Q: The target is ribosomal protein S24e of the 30S subunit, from Bacteroidota: MKKESKILTLHPEGKKGVNISLTRYEQIKKFIIDTVRTKKEISFGALADLAVSKLTGKFDGKVTWYIVTVKLDLEARRMIERIPGTSPHQLRIPAKKPTDPKK

The starting design is an 82-residue minibinder: QASQVSAARLAKIIKLIEEGIEPAAEAIERLSDEQLDYVAEYFKKNDSEYAVDYIRAFLLYLAQNARSPERKRLLRSLLSML

How does it sit on the target?

A: All structures and binding effects here are computed, with no binder made or tested. The binder's fourth helix supplies most of the contacts. Its Y50 lies among target H11, P12, E13, L72 and R82, its D53 forms salt bridges with target K71 and R82, and its Y54 and A57 cover target V68. Binder G20, E22 and F58 meet target W65.

Q: Suppose binder Y50, which rests against that cluster around target P12 and L72, is replaced: Y to D at position 50. What is predicted for binding?

A: It would probably weaken. The variant has no reliable placement on the target. A short, charged aspartate presumably cannot cover the surface that the aromatic ring does.

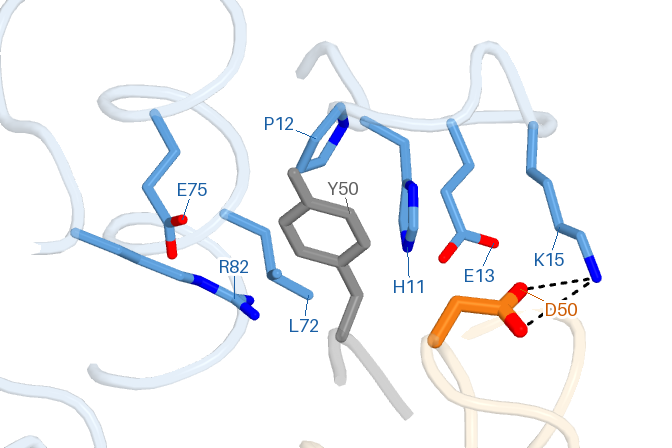
Y to D at position 50 near target H11, P12, E13 and L72, with the old side chain gray, the new one orange and target residues blue. Dashes in these pictures mark polar contacts in a single prediction; a bond that most other predictions lack is treated as absent in the text.

Q: Take E to L at position 18, E to Q at 19, E to I at 49 and D to E at 53. Binder E18 grazes target K15, E19 has no lasting contact, E49 pairs with target R82, and D53 with target K71 and R82. Is this variant predicted to be stronger or weaker?

A: Weaker, with no dependable binding geometry. Isoleucine cannot keep the salt bridge at 49, which may matter, but no single replacement can be blamed.

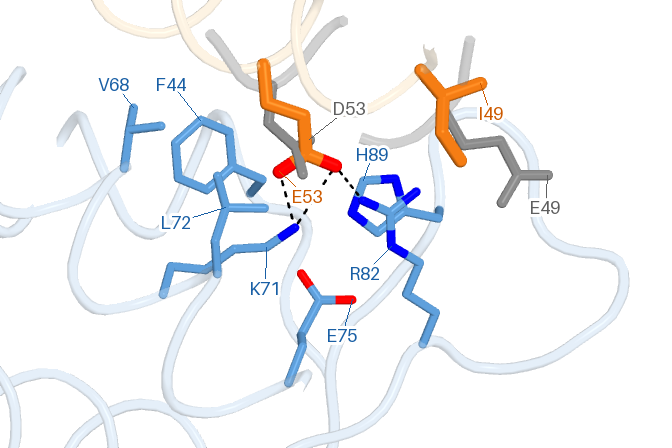
D to E at position 53 and E to I at 49, near target F44, K71 and R82.

Q: Binder E19 makes no consistent contact. True or false: E to D at position 19 would cost some predicted binding.

A: False; binding is expected to hold. The aspartate keeps the charge and also stays clear of the target. The starting design remains the best so far.

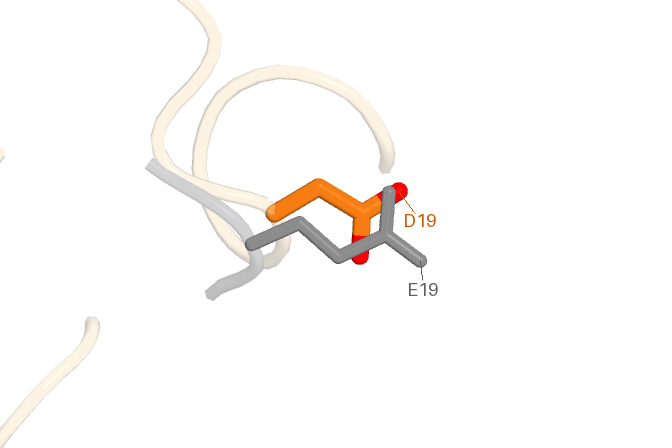
E to D at position 19, with no target residue close enough to draw.

Q: Binder L60 leans on target T64. What is the net predicted effect of L to V at position 60?

A: A net gain. The valine meets target G45, A48, D49 and V52, while binder A57 picks up target T64 and binder A25 reaches target K62. The smaller side chain may let the helix settle differently. This replacement is kept.

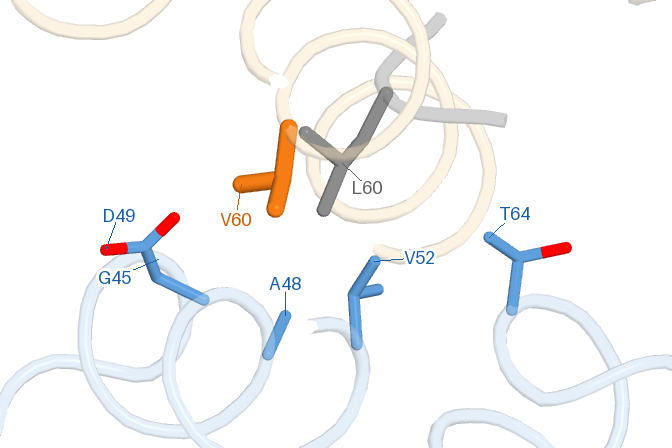
L to V at position 60, among target G45, A48, D49, V52 and T64.

Q: Binder F58 now only brushes target T64. Is F to N at position 58 likely to harm binding?

A: No, it is likely beneficial, and it carries forward. The asparagine is just as peripheral, but binder I21 gains a backbone hydrogen bond to target W65. Removing a bulky ring may let that part of the binder approach.

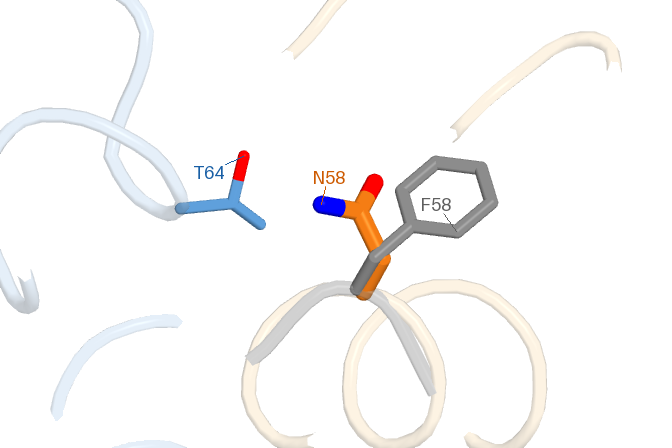
F to N at position 58, beside target T64.

Q: Binder D53 touches target F44 and V68 and bridges target K71 and R82, close to the like-charged target E75. Does D to E at position 53 hurt predicted binding?

A: No, it is essentially unchanged. Glutamate keeps both salt bridges, which probably explains the tie, while binder V60 loses target G45. The best design so far keeps aspartate.

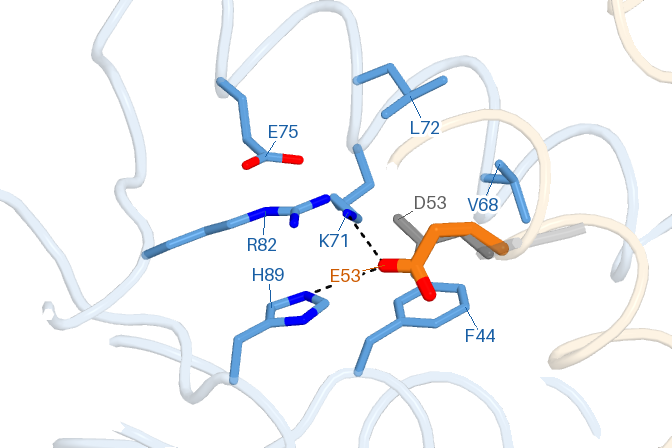
D to E at position 53, near target F44, V68, K71, E75 and R82.

Q: Binder L82, at the chain's end, skims target P88. Suppose L to I at position 82 were introduced. What would happen to binding?

A: Probably little change. The isoleucine has no persistent contact, but there seems little to lose here. It is not adopted.

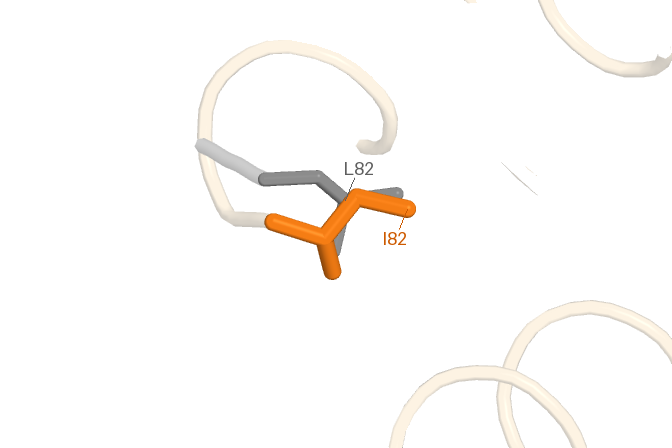
L to I at position 82, with no target residue close enough to draw.

Q: Consider E to W at position 18, Y to E at 50, Y to V at 54 and L to S at 82. Binder E18 and L82 are marginal contacts, Y50 fills its usual site, and Y54 lies on target W65 and V68 and hydrogen-bonds to target T69. Is the prediction stronger or weaker than for the best design so far?

A: Much weaker, with no trustworthy pose. Losing two interface tyrosines is a plausible cause, though the four effects cannot be separated.

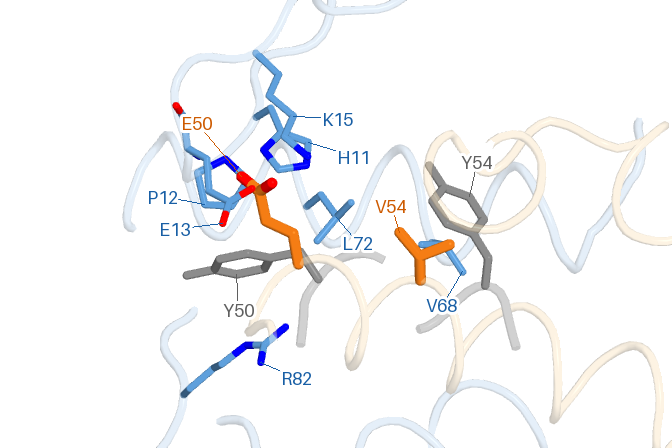
Y to E at position 50 and Y to V at 54, overlaid on the earlier pose near target H11, P12, V68 and L72.

Q: Binder N65 has no regular partner on the target. True or false: N to Y at position 65 would cost predicted binding.

A: False; the variant is predicted to gain binding and becomes the best design so far. The tyrosine lightly touches target V52 and T56, while binder V60 loses target G45. The ring may extend the covered surface, but such light contacts explain little.

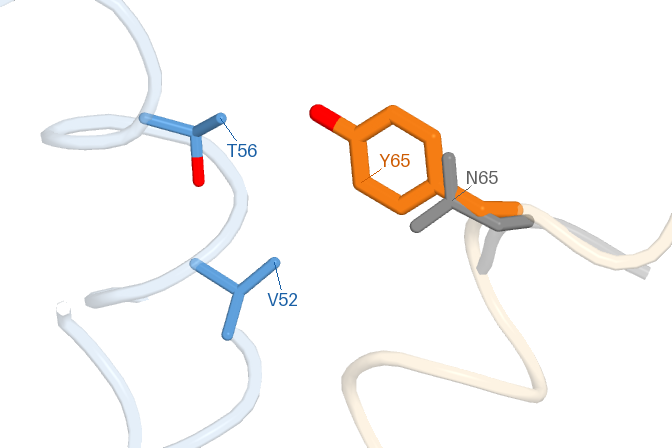
N to Y at position 65, near target V52 and T56.

Q: Binder Q64 hydrogen-bonds to target D49 and S53 and rests on target V52. What is the net effect of Q to R at position 64?

A: No net effect is predicted, so glutamine stays. Arginine forms a salt bridge with target D49 and touches target S53, but the hydrogen bonds go, as does binder R76's bridge to that same aspartate. The gains and losses may cancel.

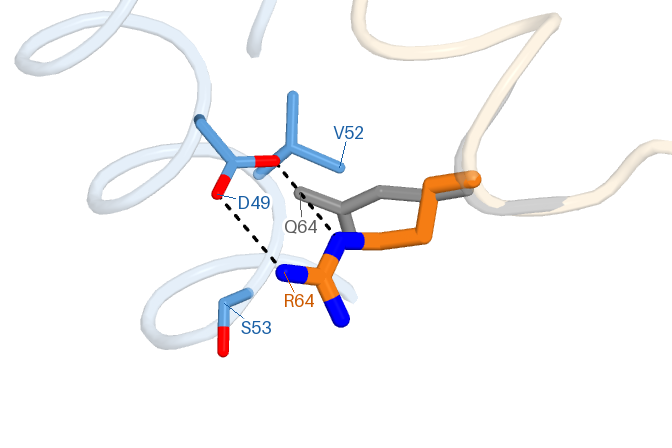
Q to R at position 64, facing target D49, V52 and S53.

Q: Now take G to N at position 20, A to V at 25, E to D at 26 and Q to K at 64. Binder G20 bonds through the backbone to target W65, A25 touches target K62, E26 barely reaches it, and Q64 bonds to target D49 and S53. Is this combination likely to harm binding?

A: No, it is likely beneficial, and all four are kept. Binder N20 adds hydrogen bonds to target W65 and T69, V25 touches both target K62 and W65, and D26 forms a salt bridge with target K62. Binder K64 pairs with target D49 while retaining target V52 and S53. Elsewhere, binder D53 gains a hydrogen bond to target H89, though binder E29 loses its bridge to target K62. Better matching of polar groups may explain the gain, but the credit belongs to the set.

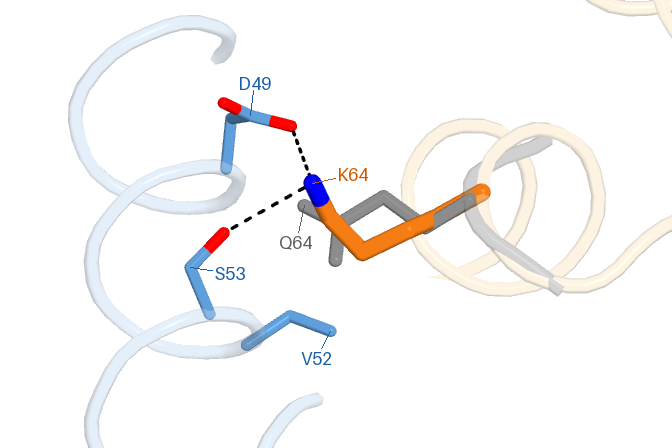
Q to K at position 64, facing target D49, V52 and S53.

Q: What about V to L at position 25, E to D at 49, Y to R at 50 and L to M at 82? Binder V25 lies on target K62 and W65, E49 has a backbone bond to target R82, Y50 now also reaches target E75, and L82 skims target P88. Do these hurt predicted binding?

A: Yes, badly, and no convincing pose emerges. Arginine may be a poor substitute for the ring, especially beside target R82, but the other replacements could contribute.

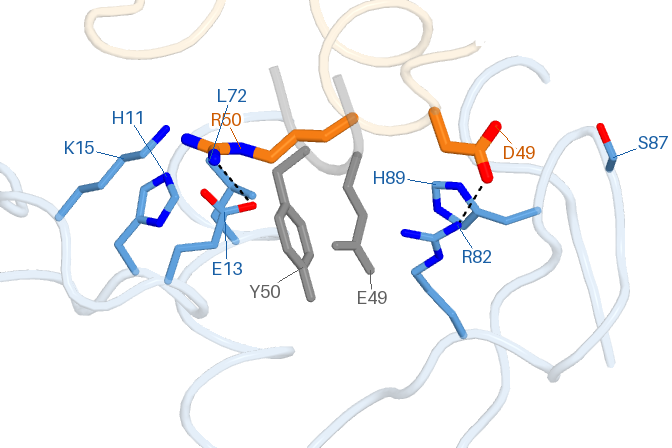
Y to R at position 50 and E to D at 49, near target H11, E13, L72 and R82.

Q: Binder Y50 contacts target H11, P12, E13, L72, E75 and R82. Suppose Y to D at position 50 goes into the best design so far. What would happen to binding?

A: It would probably weaken sharply. Aspartate hydrogen-bonds to target H11 and still touches target L72, but loses the remaining packing and puts negative charge beside target E13. Lost surface and repulsion likely outweigh the new bond.

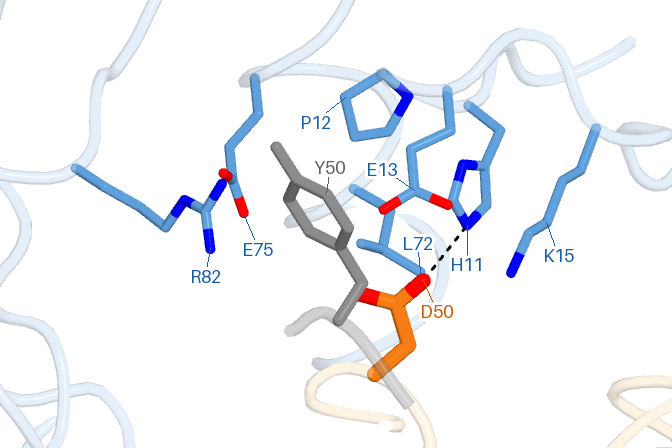
Y to D at position 50, near target H11, P12, E13, L72, E75 and R82.

Q: Binder D53 now touches target F44, bridges target K71 and R82, and bonds to target H89. With D to E at position 53, is the variant predicted to be stronger or weaker?

A: Far weaker, and its placement is uncertain. The same replacement was neutral earlier, so charge alone is not the explanation. Perhaps the present arrangement leaves less room for a longer side chain.

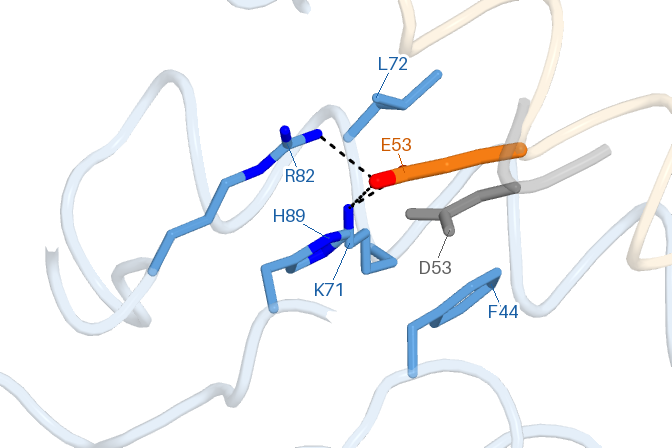
D to E at position 53, near target F44, K71, R82 and H89.

Q: Binder I17, in the first helix, has no stable target contact. True or false: I to L at position 17 would cost predicted binding.

A: True, a great deal. Leucine stays off the target too, but binder N20 loses its side-chain bonds to target W65 and T69, and binder V25 loses target K62. Despite new contacts at binder E49 and Y54, the result suggests that isoleucine helps position the neighbouring loop.

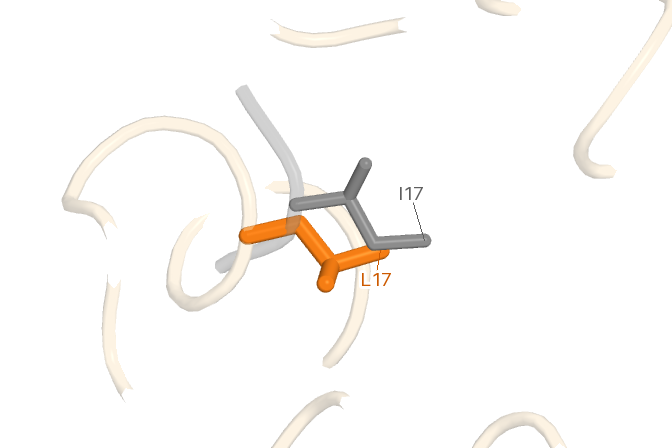
I to L at position 17, with no target residue close enough to draw.

Q: Consider E to D at position 18, Y to N at 50, R to M at 56 and N to H at 58. Binder E18 and N58 graze target K15 and T64 respectively, Y50 occupies its cluster, and R56 lies on target F44. What is the net predicted effect?

A: A large loss, with no credible pose. That fits the other variants lacking the tyrosine, although its share here is unknown.

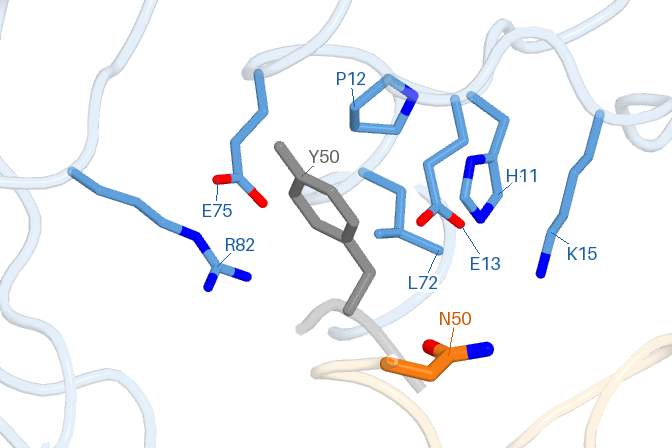
Y to N at position 50, overlaid on the earlier pose near target H11, P12, E13 and L72.

Q: Binder E18 has only that faint contact with target K15. Is E to W at position 18 likely to harm binding?

A: Yes, likely severely. Tryptophan finds no steady partner, binder N20 loses both hydrogen bonds to target W65, and binder V25 loses target K62. Again, a change beside the loop appears to shift it, though the contacts do not show how.

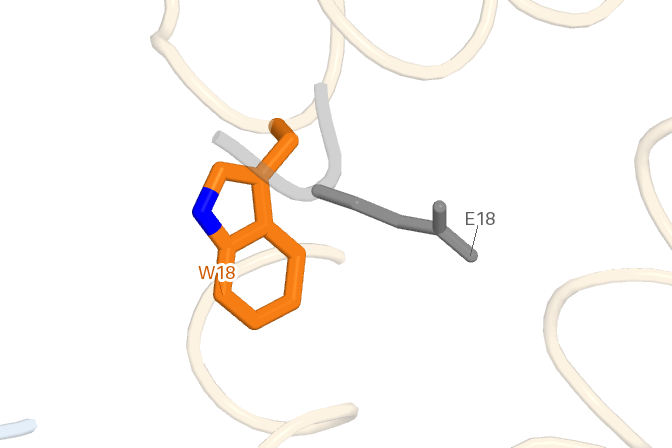
E to W at position 18, with the earlier binder overlaid on the new pose and no target residue close enough to draw.

Q: Which design is best overall?

A: It carries G to N at position 20, A to V at 25, E to D at 26, F to N at 58, L to V at 60, Q to K at 64 and N to Y at 65. It is predicted to bind far better than the starting design, with a confidently modelled interface.

Its sequence is: QASQVSAARLAKIIKLIEENIEPAVDAIERLSDEQLDYVAEYFKKNDSEYAVDYIRANLVYLAKYARSPERKRLLRSLLSML

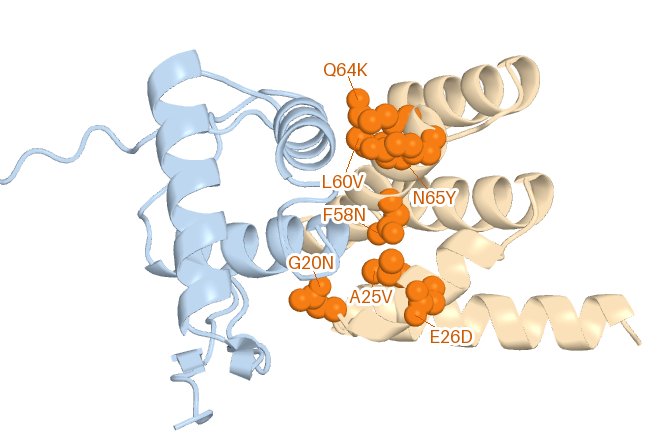
The final complex, with the target pale blue, the binder pale orange and side chains that differ from the start as orange spheres.

Q: What does this target want from a binder?

A: The predictions favor tyrosine at binder position 50, against target H11, P12 and L72, and a short acidic side chain at 53, between target K71 and R82. Along the same helix, they favor a compact valine at 60, asparagine over phenylalanine at 58, and tyrosine at 65 near target V52.

As a group, they also favor binder N20, V25 and D26, offering hydrogen bonds, packing and negative charge around target W65, T69 and K62, together with binder K64 opposite target D49.

They argue against aspartate or similar polar substitutes at binder position 50, lengthening 53 once the other contacts are in place, and leucine at 17 or tryptophan at 18. Even residues that hardly meet the target may hold the contacting ones in position.